User: How does this starting nanobody sit on its target, the bacterial large ribosomal subunit protein uL29?

Target: MKKSEVHKMSDAEMTEEVARLRKQLFELKCQAVTEKIENPRQLGNIKRDIARILTEQRQRQLQESK

Nanobody: QVQLQESGGGLVQPGGSLTLSCAASGYTFSILIAGWFRQAPGKENEGVAAIDTDDGLATYADSVKGRFTISRDNAKDTVYLRMNSLKPEDTAIYYCASKRRDYYSGRKEHYWGQGTQVTVSS

Computed backbone of the complex, before any changes:
Amino acid sequence: MKKSEVHKMSDAEMTEEVARLRKQLFELKCQAVTEKIENPRQLGNIKRDIARILTEQRQRQLQESK
Amino acid sequence: QVQLQESGGGLVQPGGSLTLSCAASGYTFSILIAGWFRQAPGKENEGVAAIDTDDGLATYADSVKGRFTISRDNAKDTVYLRMNSLKPEDTAIYYCASKRRDYYSGRKEHYWGQGTQVTVSS
Repeated sequence: MKKSEVHKMSDAEMTEEVARLRKQLFELKCQAVTEKIENPRQLGNIKRDIARILTEQRQRQLQESK
Repeated sequence: QVQLQESGGGLVQPGGSLTLSCAASGYTFSILIAGWFRQAPGKENEGVAAIDTDDGLATYADSVKGRFTISRDNAKDTVYLRMNSLKPEDTAIYYCASKRRDYYSGRKEHYWGQGTQVTVSS
């Protein structure tokens, strides 16, 4: 997910997407612990997507507050 | 041979707290990925919490989110599960698992503990 795509998301969409990605991340980490990892690159992609959304949320919060 | 060893289980009343710990009995390098799993009587094994030491990001099953905290101590090579607001539904055998680099071979290996009983009952 690119930064420009995140920038177009509503606040509600970002909140829901972070929750979905965190659940997916939990499931993949459990798989990686148990030797059932399907695609190790996917862990990194999910972490980057979460970070991009959290960064955008923080930027909007700072802009809206002051 | 490296084995993981859980400790801190026991009997506790509803609303109580316990902290589980998980340490290696042999020599390994740093934990790469660690998790806690549980199996209640008559239930399938389920993931509870997992943490990736590269990013330190803790993740949880929905059933324990907000009540349980997974953490690690790199200096002691130990993984913890702090359990607060315990419910009878949390009664299970809790297992620690981790992916670590083996000290002697240098390879990434998967390790499991033997389990520790947690019982939440009035």

Model: It lies along a target helix and the adjoining loop. With each chain numbered sequentially, rather than by an antibody scheme, binder D52, D55 and D62 form salt bridges among target K23, K29 and K47. Binder L57, T59 and A61 cover target L25 and F26, while binder I33, F37 and W112 gather around target C30, V33 and T34. All structures and outcomes here come from computation, not from an assay. Each variant is compared with the template, the best design so far.

User: Binder E109 in CDR3 has no steady target contact. Does binding get worse or better with E109Y?

Model: Worse, the prediction says. No reliable pose emerges, and the starting contacts don't explain the loss.

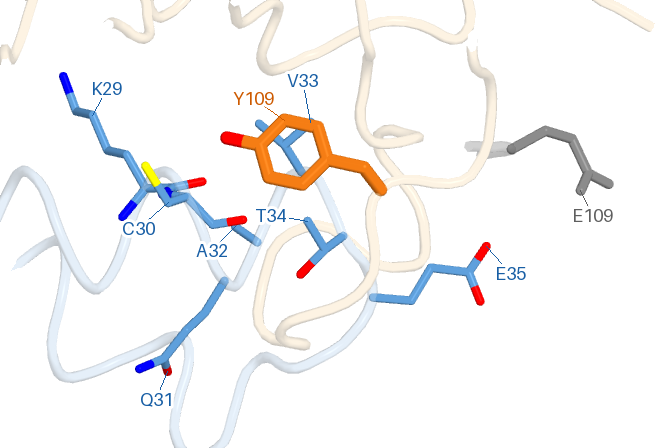
E109Y laid onto the template's pose near target V33 and T34, with the old side chain gray, the new one orange and target residues blue. Each close-up shows one of several predicted models, with close polar atoms joined by dashes; only those that persist from model to model count as bonds in the text.

User: Binder A34 grazes target V33, while binder D52 rests against target K29 and pairs with K47. Should I expect A34L with D52P to leave binding intact, or change it?

Model: Expect a change, much for the worse. The variant cannot be placed confidently. Proline removes a charge and may distort CDR2, though the larger leucine could also be responsible.

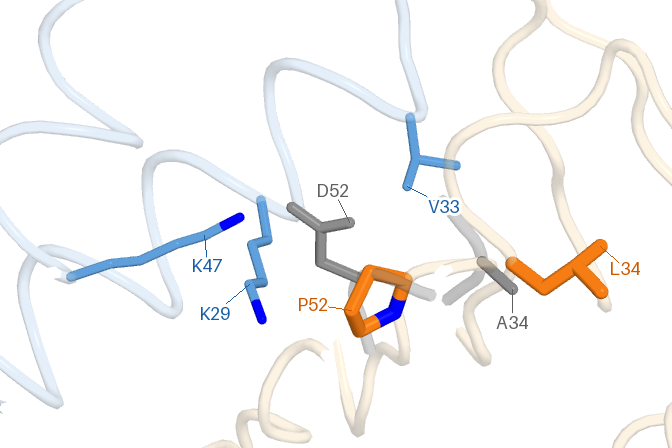
D52P and A34L laid onto the template's pose beside target K29, V33 and K47.

User: Binder G35, like A34, lies in CDR1 and brushes target V33. Estimate whether A34R, G35Y and D52K together improve, impair or maintain binding.

Model: They likely impair it severely, with no dependable pose predicted. Lysine at 52 may repel the target's lysines, and the other replacements may crowd their neighbors.

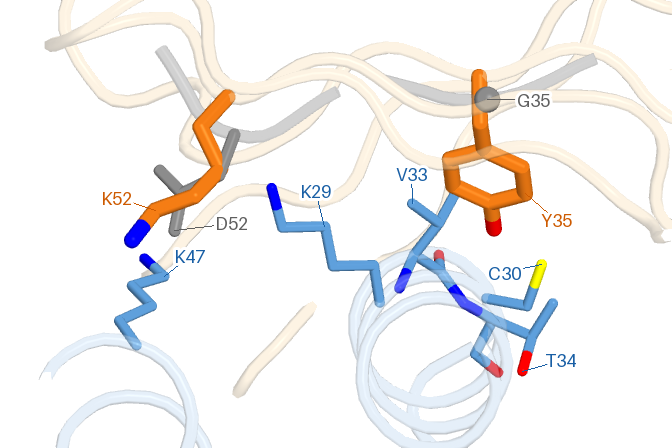
G35Y and D52K overlaid on the template's pose near target K29, V33 and K47.

User: Binder I33 in CDR1 touches target V33, and A50 in CDR2 touches target K29. Would you expect I33M with A50W to loosen the hold?

Model: Yes, the predicted hold loosens greatly, and the pose is uncertain. Tryptophan may be too large, or methionine may fit less snugly than branched isoleucine.

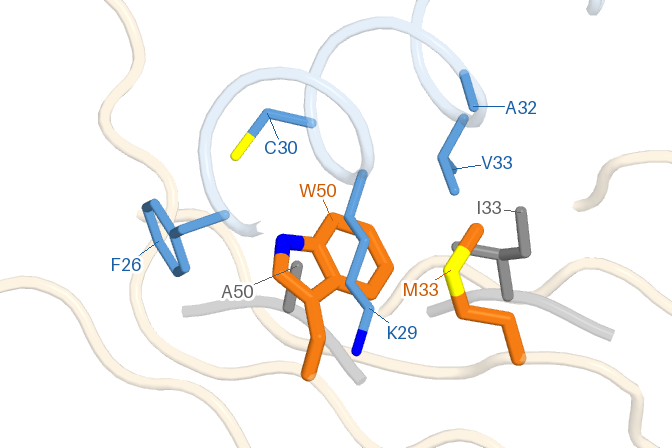
A50W and I33M with target F26, K29 and V33.

User: Binder A97 in CDR3 only skims target V33. Would A97Y, combined with I33W and D52Y, be a step backward?

Model: Yes, predicted binding worsens sharply, leaving no convincing pose. These aromatic rings may overfill the interface, and the acid that paired with target K47 is gone.

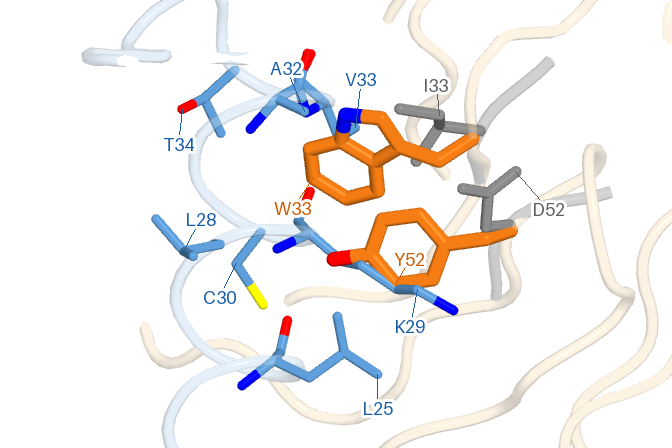
D52Y and I33W laid onto the template's pose near target K29, A32 and V33.

User: Binder D55 in CDR2 forms salt bridges with target K29 and K47. Does D55G reduce affinity?

Model: Yes, computed affinity seems to decrease. The pose is unresolved, but glycine cannot pair with either lysine and may make the loop floppier.

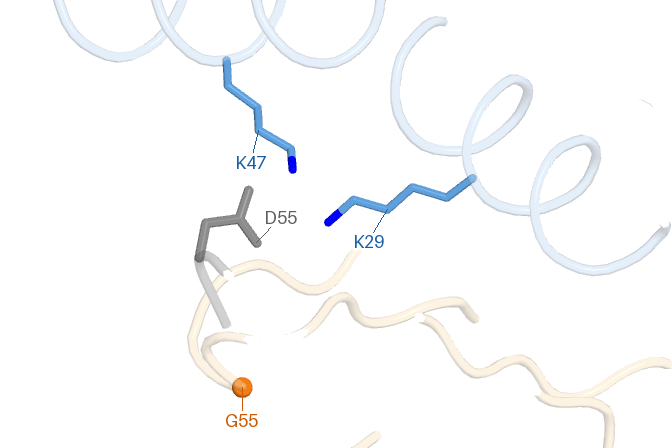
D55G overlaid on the template's pose with target K29 and K47.

User: Does binding get worse or better with I33T and D55N, at the positions touching target V33 and those lysines?

Model: Much worse, most likely, and no trustworthy pose is predicted. Threonine offers less hydrophobic surface and asparagine lacks the charge; either could matter.

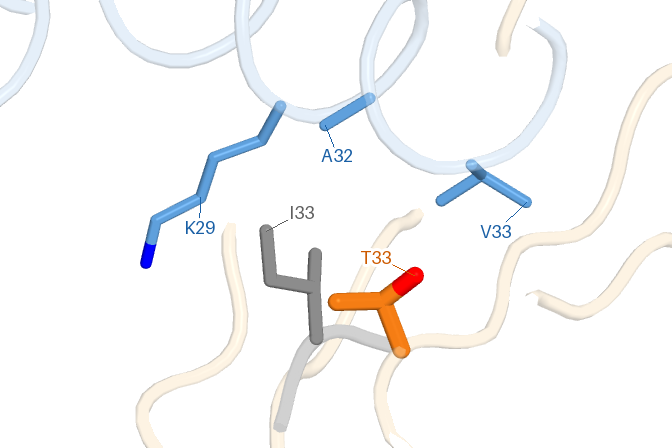
I33T beside target K29, A32 and V33.

User: Binder L57 in CDR2 lies against target L25, and its backbone hydrogen-bonds to target K29. Should L57M, with A97T near target V33, leave binding intact?

Model: It is predicted to change for the worse. Without a settled pose the cause is unclear, though either side chain could disturb the local fit.

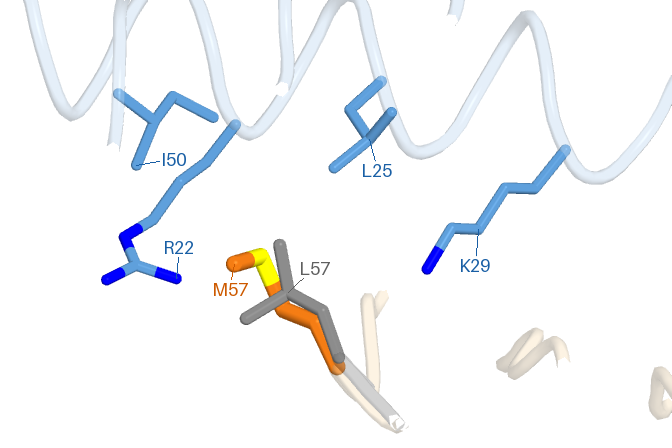
L57M among target R22, L25, K29 and I50.

User: Binder S98 in CDR3 just reaches target V33. Estimate whether S98N improves, impairs or maintains binding.

Model: It likely maintains it, by the prediction. N98 still only grazes target V33. Binder K99 gains contact with target V33 and binder H110 with target T34, while binder L57 leaves target L25. These shifts may cancel out, and the template stays.

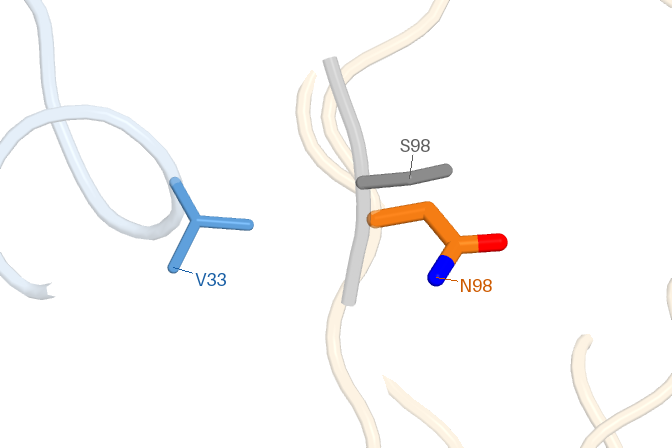
S98N next to target V33.

User: Binder T59 in CDR2 rests on target L25 and F26. Would T59E loosen the hold, together with G35R near target V33 and D52E near the lysines?

Model: Yes, the modelled hold loosens, with no clear pose. Arginine may not fit where glycine was, but the effects cannot be separated.

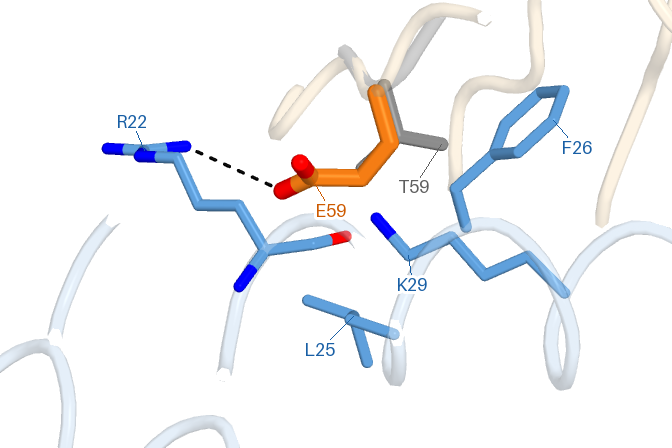
T59E with target R22, L25, F26 and K29.

User: Binder A50 touches target K29, and binder D55 pairs with target K29 and K47. Would A50Y with D55P be a step backward?

Model: No, the prediction is more like standing still, so neither is kept. Y50 reaches target F26, K29 and V33. P55 makes no steady contact, binder D52 loses both lysines, and binder L57 loses target L25. The ring's packing may offset those losses.

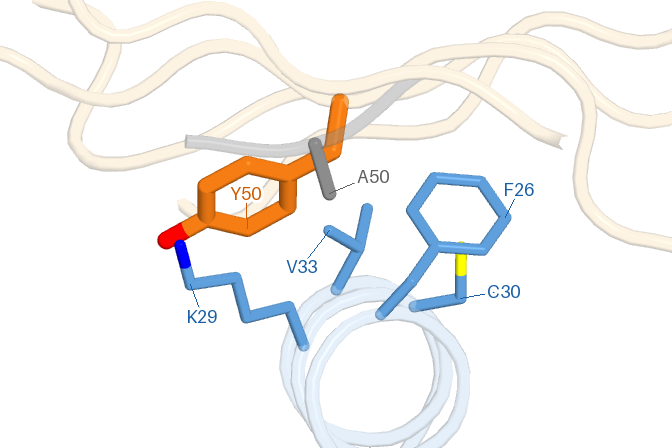
A50Y with target F26, K29, C30 and V33.

User: Binder H110 in CDR3 hydrogen-bonds to the target's V33 backbone and touches E35. Does H110N reduce affinity when joined by L57D and T59D, over target L25 and F26?

Model: No, predicted affinity seems to increase, and this becomes the template. D57 and D59 both form salt bridges with target R22. D57 keeps the backbone bond to target K29, while D59 pairs with that lysine and still touches target F26. N110 makes only glancing contacts, and binder K99 now engages target A32. Matching the helix's positive charge is a plausible reason, though no replacement is isolated.

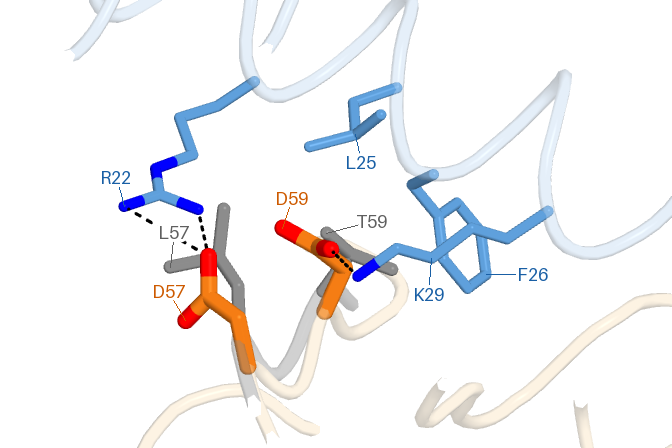
T59D and L57D with target R22, L25, F26 and K29.

User: In this template, binder D54 pairs with target K47, D59 with target R22 and K29, and A97 skims target V33. Is binding worse or better with D54E, D59N and A97T?

Model: Worse, according to the prediction. E54 has no steady contact, N59 trades salt bridges for hydrogen bonds, and T97 presses on target V33. Target K29 also gains a salt bridge to binder D57 but loses one to D52. Weaker charge pairing may be responsible, although A97T appeared in an earlier losing variant too.

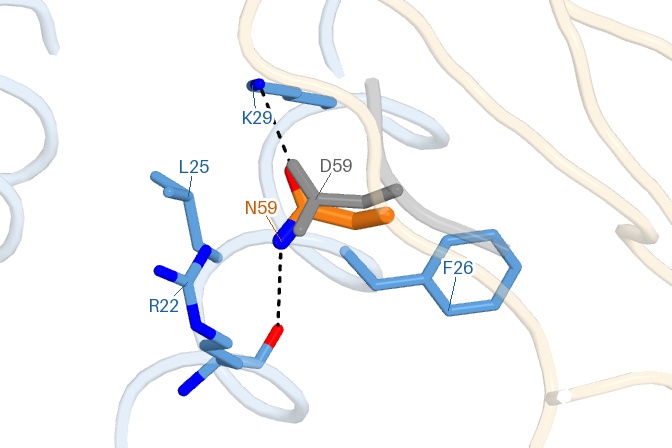
D59N with target R22, L25, F26 and K29.

User: Binder N110 lightly brushes the target from A32 to K36. Should I expect N110I, with D54E near target K47, to change binding?

Model: Expect it to stay intact, so the template stands. I110 lies along target V33 through K36, while E54 again lacks a partner and binder D52 loses its salt bridge to target K29. Added packing may balance the lost pairings.

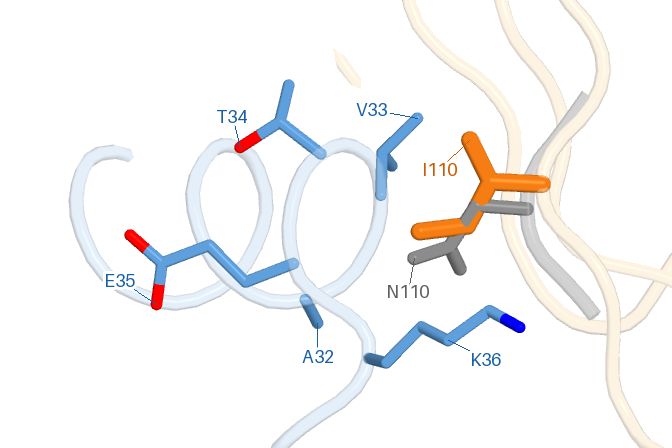
N110I alongside target A32 through K36.

User: Binder A97 and S98 graze target V33, and K108, also in CDR3, grazes target E38. Estimate whether A97F, S98V and K108T improve, impair or maintain binding.

Model: They likely impair it badly, and the predicted pose is unreliable. Crowding at 97 would fit the other variants that enlarge this alanine, but none changes it alone.

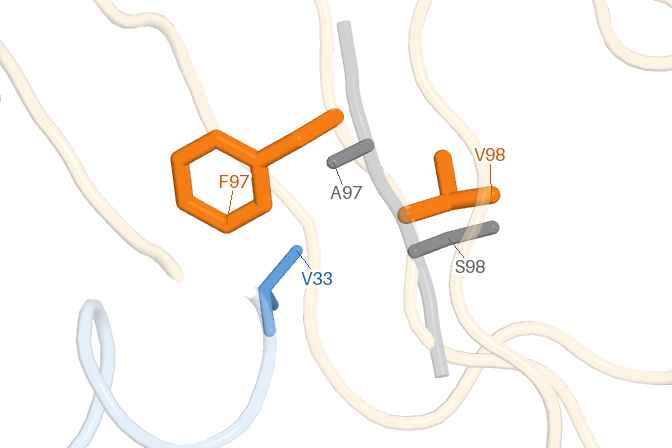
A97F and S98V beside target V33.

User: Binder D52 pairs with target K29 and K47, while K99 in CDR3 touches target A32 and hydrogen-bonds to its backbone. Would D52E with K99L loosen the hold?

Model: No, the predicted hold tightens, and both enter the template. E52 keeps both salt bridges, and L99 touches target A32 without the hydrogen bond. Binder D57 gains a salt bridge to target K29 and the binder's A58 backbone bonds to target R22, while binder D54 loses target K47. The longer acid may reach the lysines more comfortably, or leucine may better suit the nonpolar alanine.

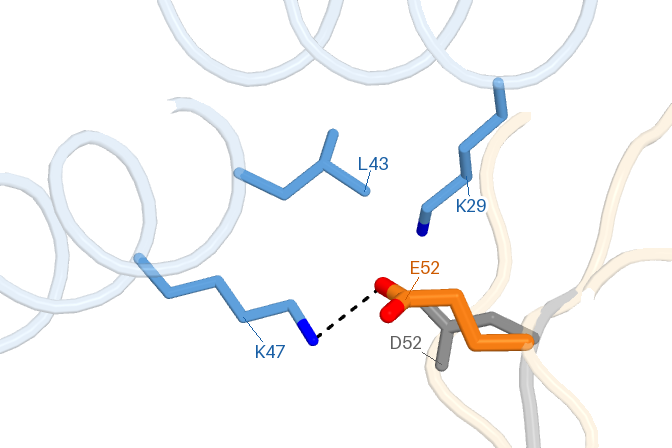
D52E with target K29, L43 and K47.

User: Binder A50 still rests against target K29. Would A50F be a step backward?

Model: No, predicted binding stays about level, and alanine remains. F50 touches target F26, K29, C30 and V33, so a ring apparently fits, but the wider contact brings no clear benefit.

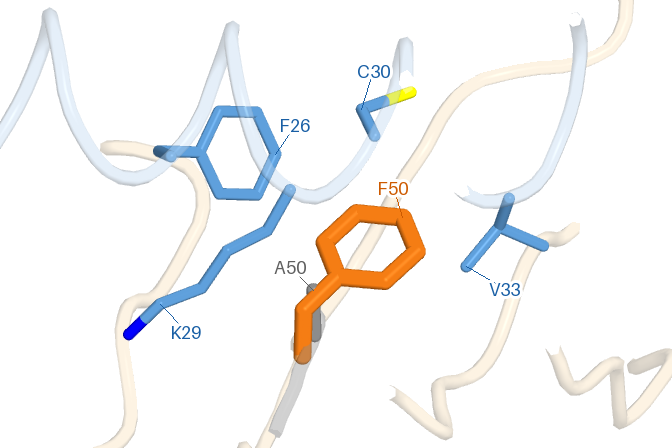
A50F with target F26, K29, C30 and V33.

User: Binder K108 now forms a salt bridge with target E38. Does K108L reduce affinity?

Model: No, computed affinity seems to rise, making this the template. L108 lies against target I37 and E38, binder R101 takes over the salt bridge, and binder L99 reaches target V33, though the A58 backbone bond is lost. The target loop probably gains hydrophobic cover while its acid keeps a partner.

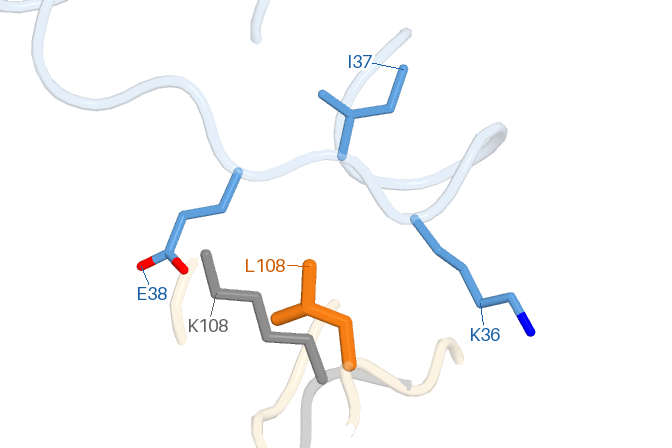
K108L with target K36, I37 and E38.

User: In CDR3, binder Y103 has no steady target contact and E109 just brushes target K36. Is binding worse or better with Y103L and E109Y?

Model: Worse, the prediction suggests. Neither new residue holds a target contact. Binder N110 gains a bond to the target's A32 backbone, but binder L99 loses target V33 and K36, and binder D59 loses target L25. E109Y also fared worse alone, so the glutamate may help shape CDR3.

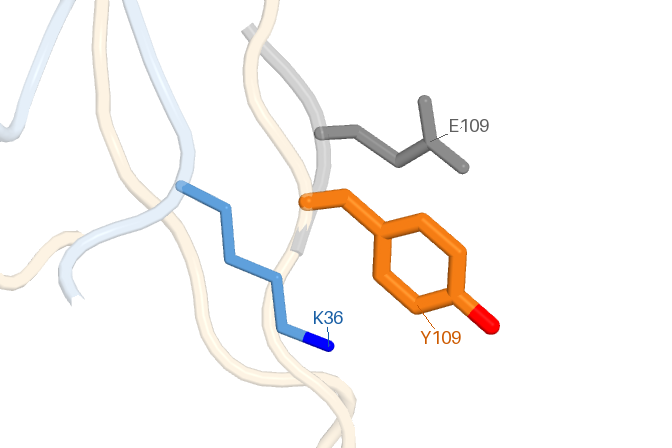
E109Y near target K36.

User: Which design is best overall, and what does this target want from a binder?

Model: The best carries D52E, L57D, T59D, K99L, K108L and H110N. It is predicted to bind far better than the start, with moderate confidence in its interface.

Its sequence: QVQLQESGGGLVQPGGSLTLSCAASGYTFSILIAGWFRQAPGKENEGVAAIETDDGDADYADSVKGRFTISRDNAKDTVYLRMNSLKPEDTAIYYCASLRRDYYSGRLENYWGQGTQVTVSS

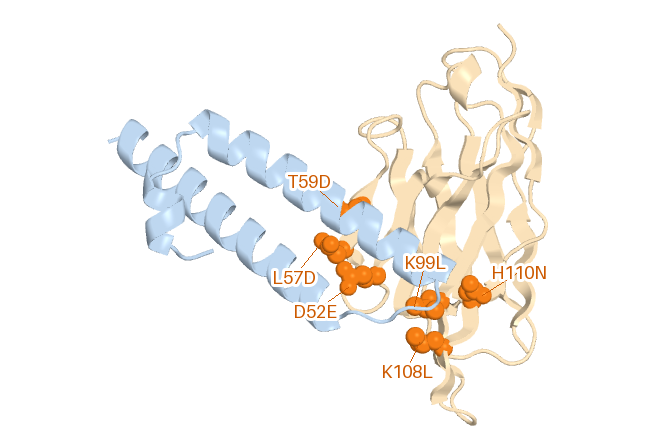
The whole final complex, with the target pale blue, the binder pale orange and side chains that differ from the start as orange spheres.

The predictions favor an acidic CDR2, with binder E52, D55, D57 and D59 facing target R22, K29 and K47, and framework D62 pairing with target K23. They favor nonpolar side chains elsewhere: binder I33, F37 and W112 around target V33 and T34, and leucines at 99 and 108 along the target's A32 to E38 stretch, where binder R101 supplies the countercharge.

Binder position 50 tolerates phenylalanine, and 110 appears to tolerate isoleucine, without predicted gain. The predictions argue against tyrosine at 109 and generally against removing the CDR2 acids. They also discourage replacing binder I33 or enlarging A34, G35 or A97, although that evidence comes only from combined replacements.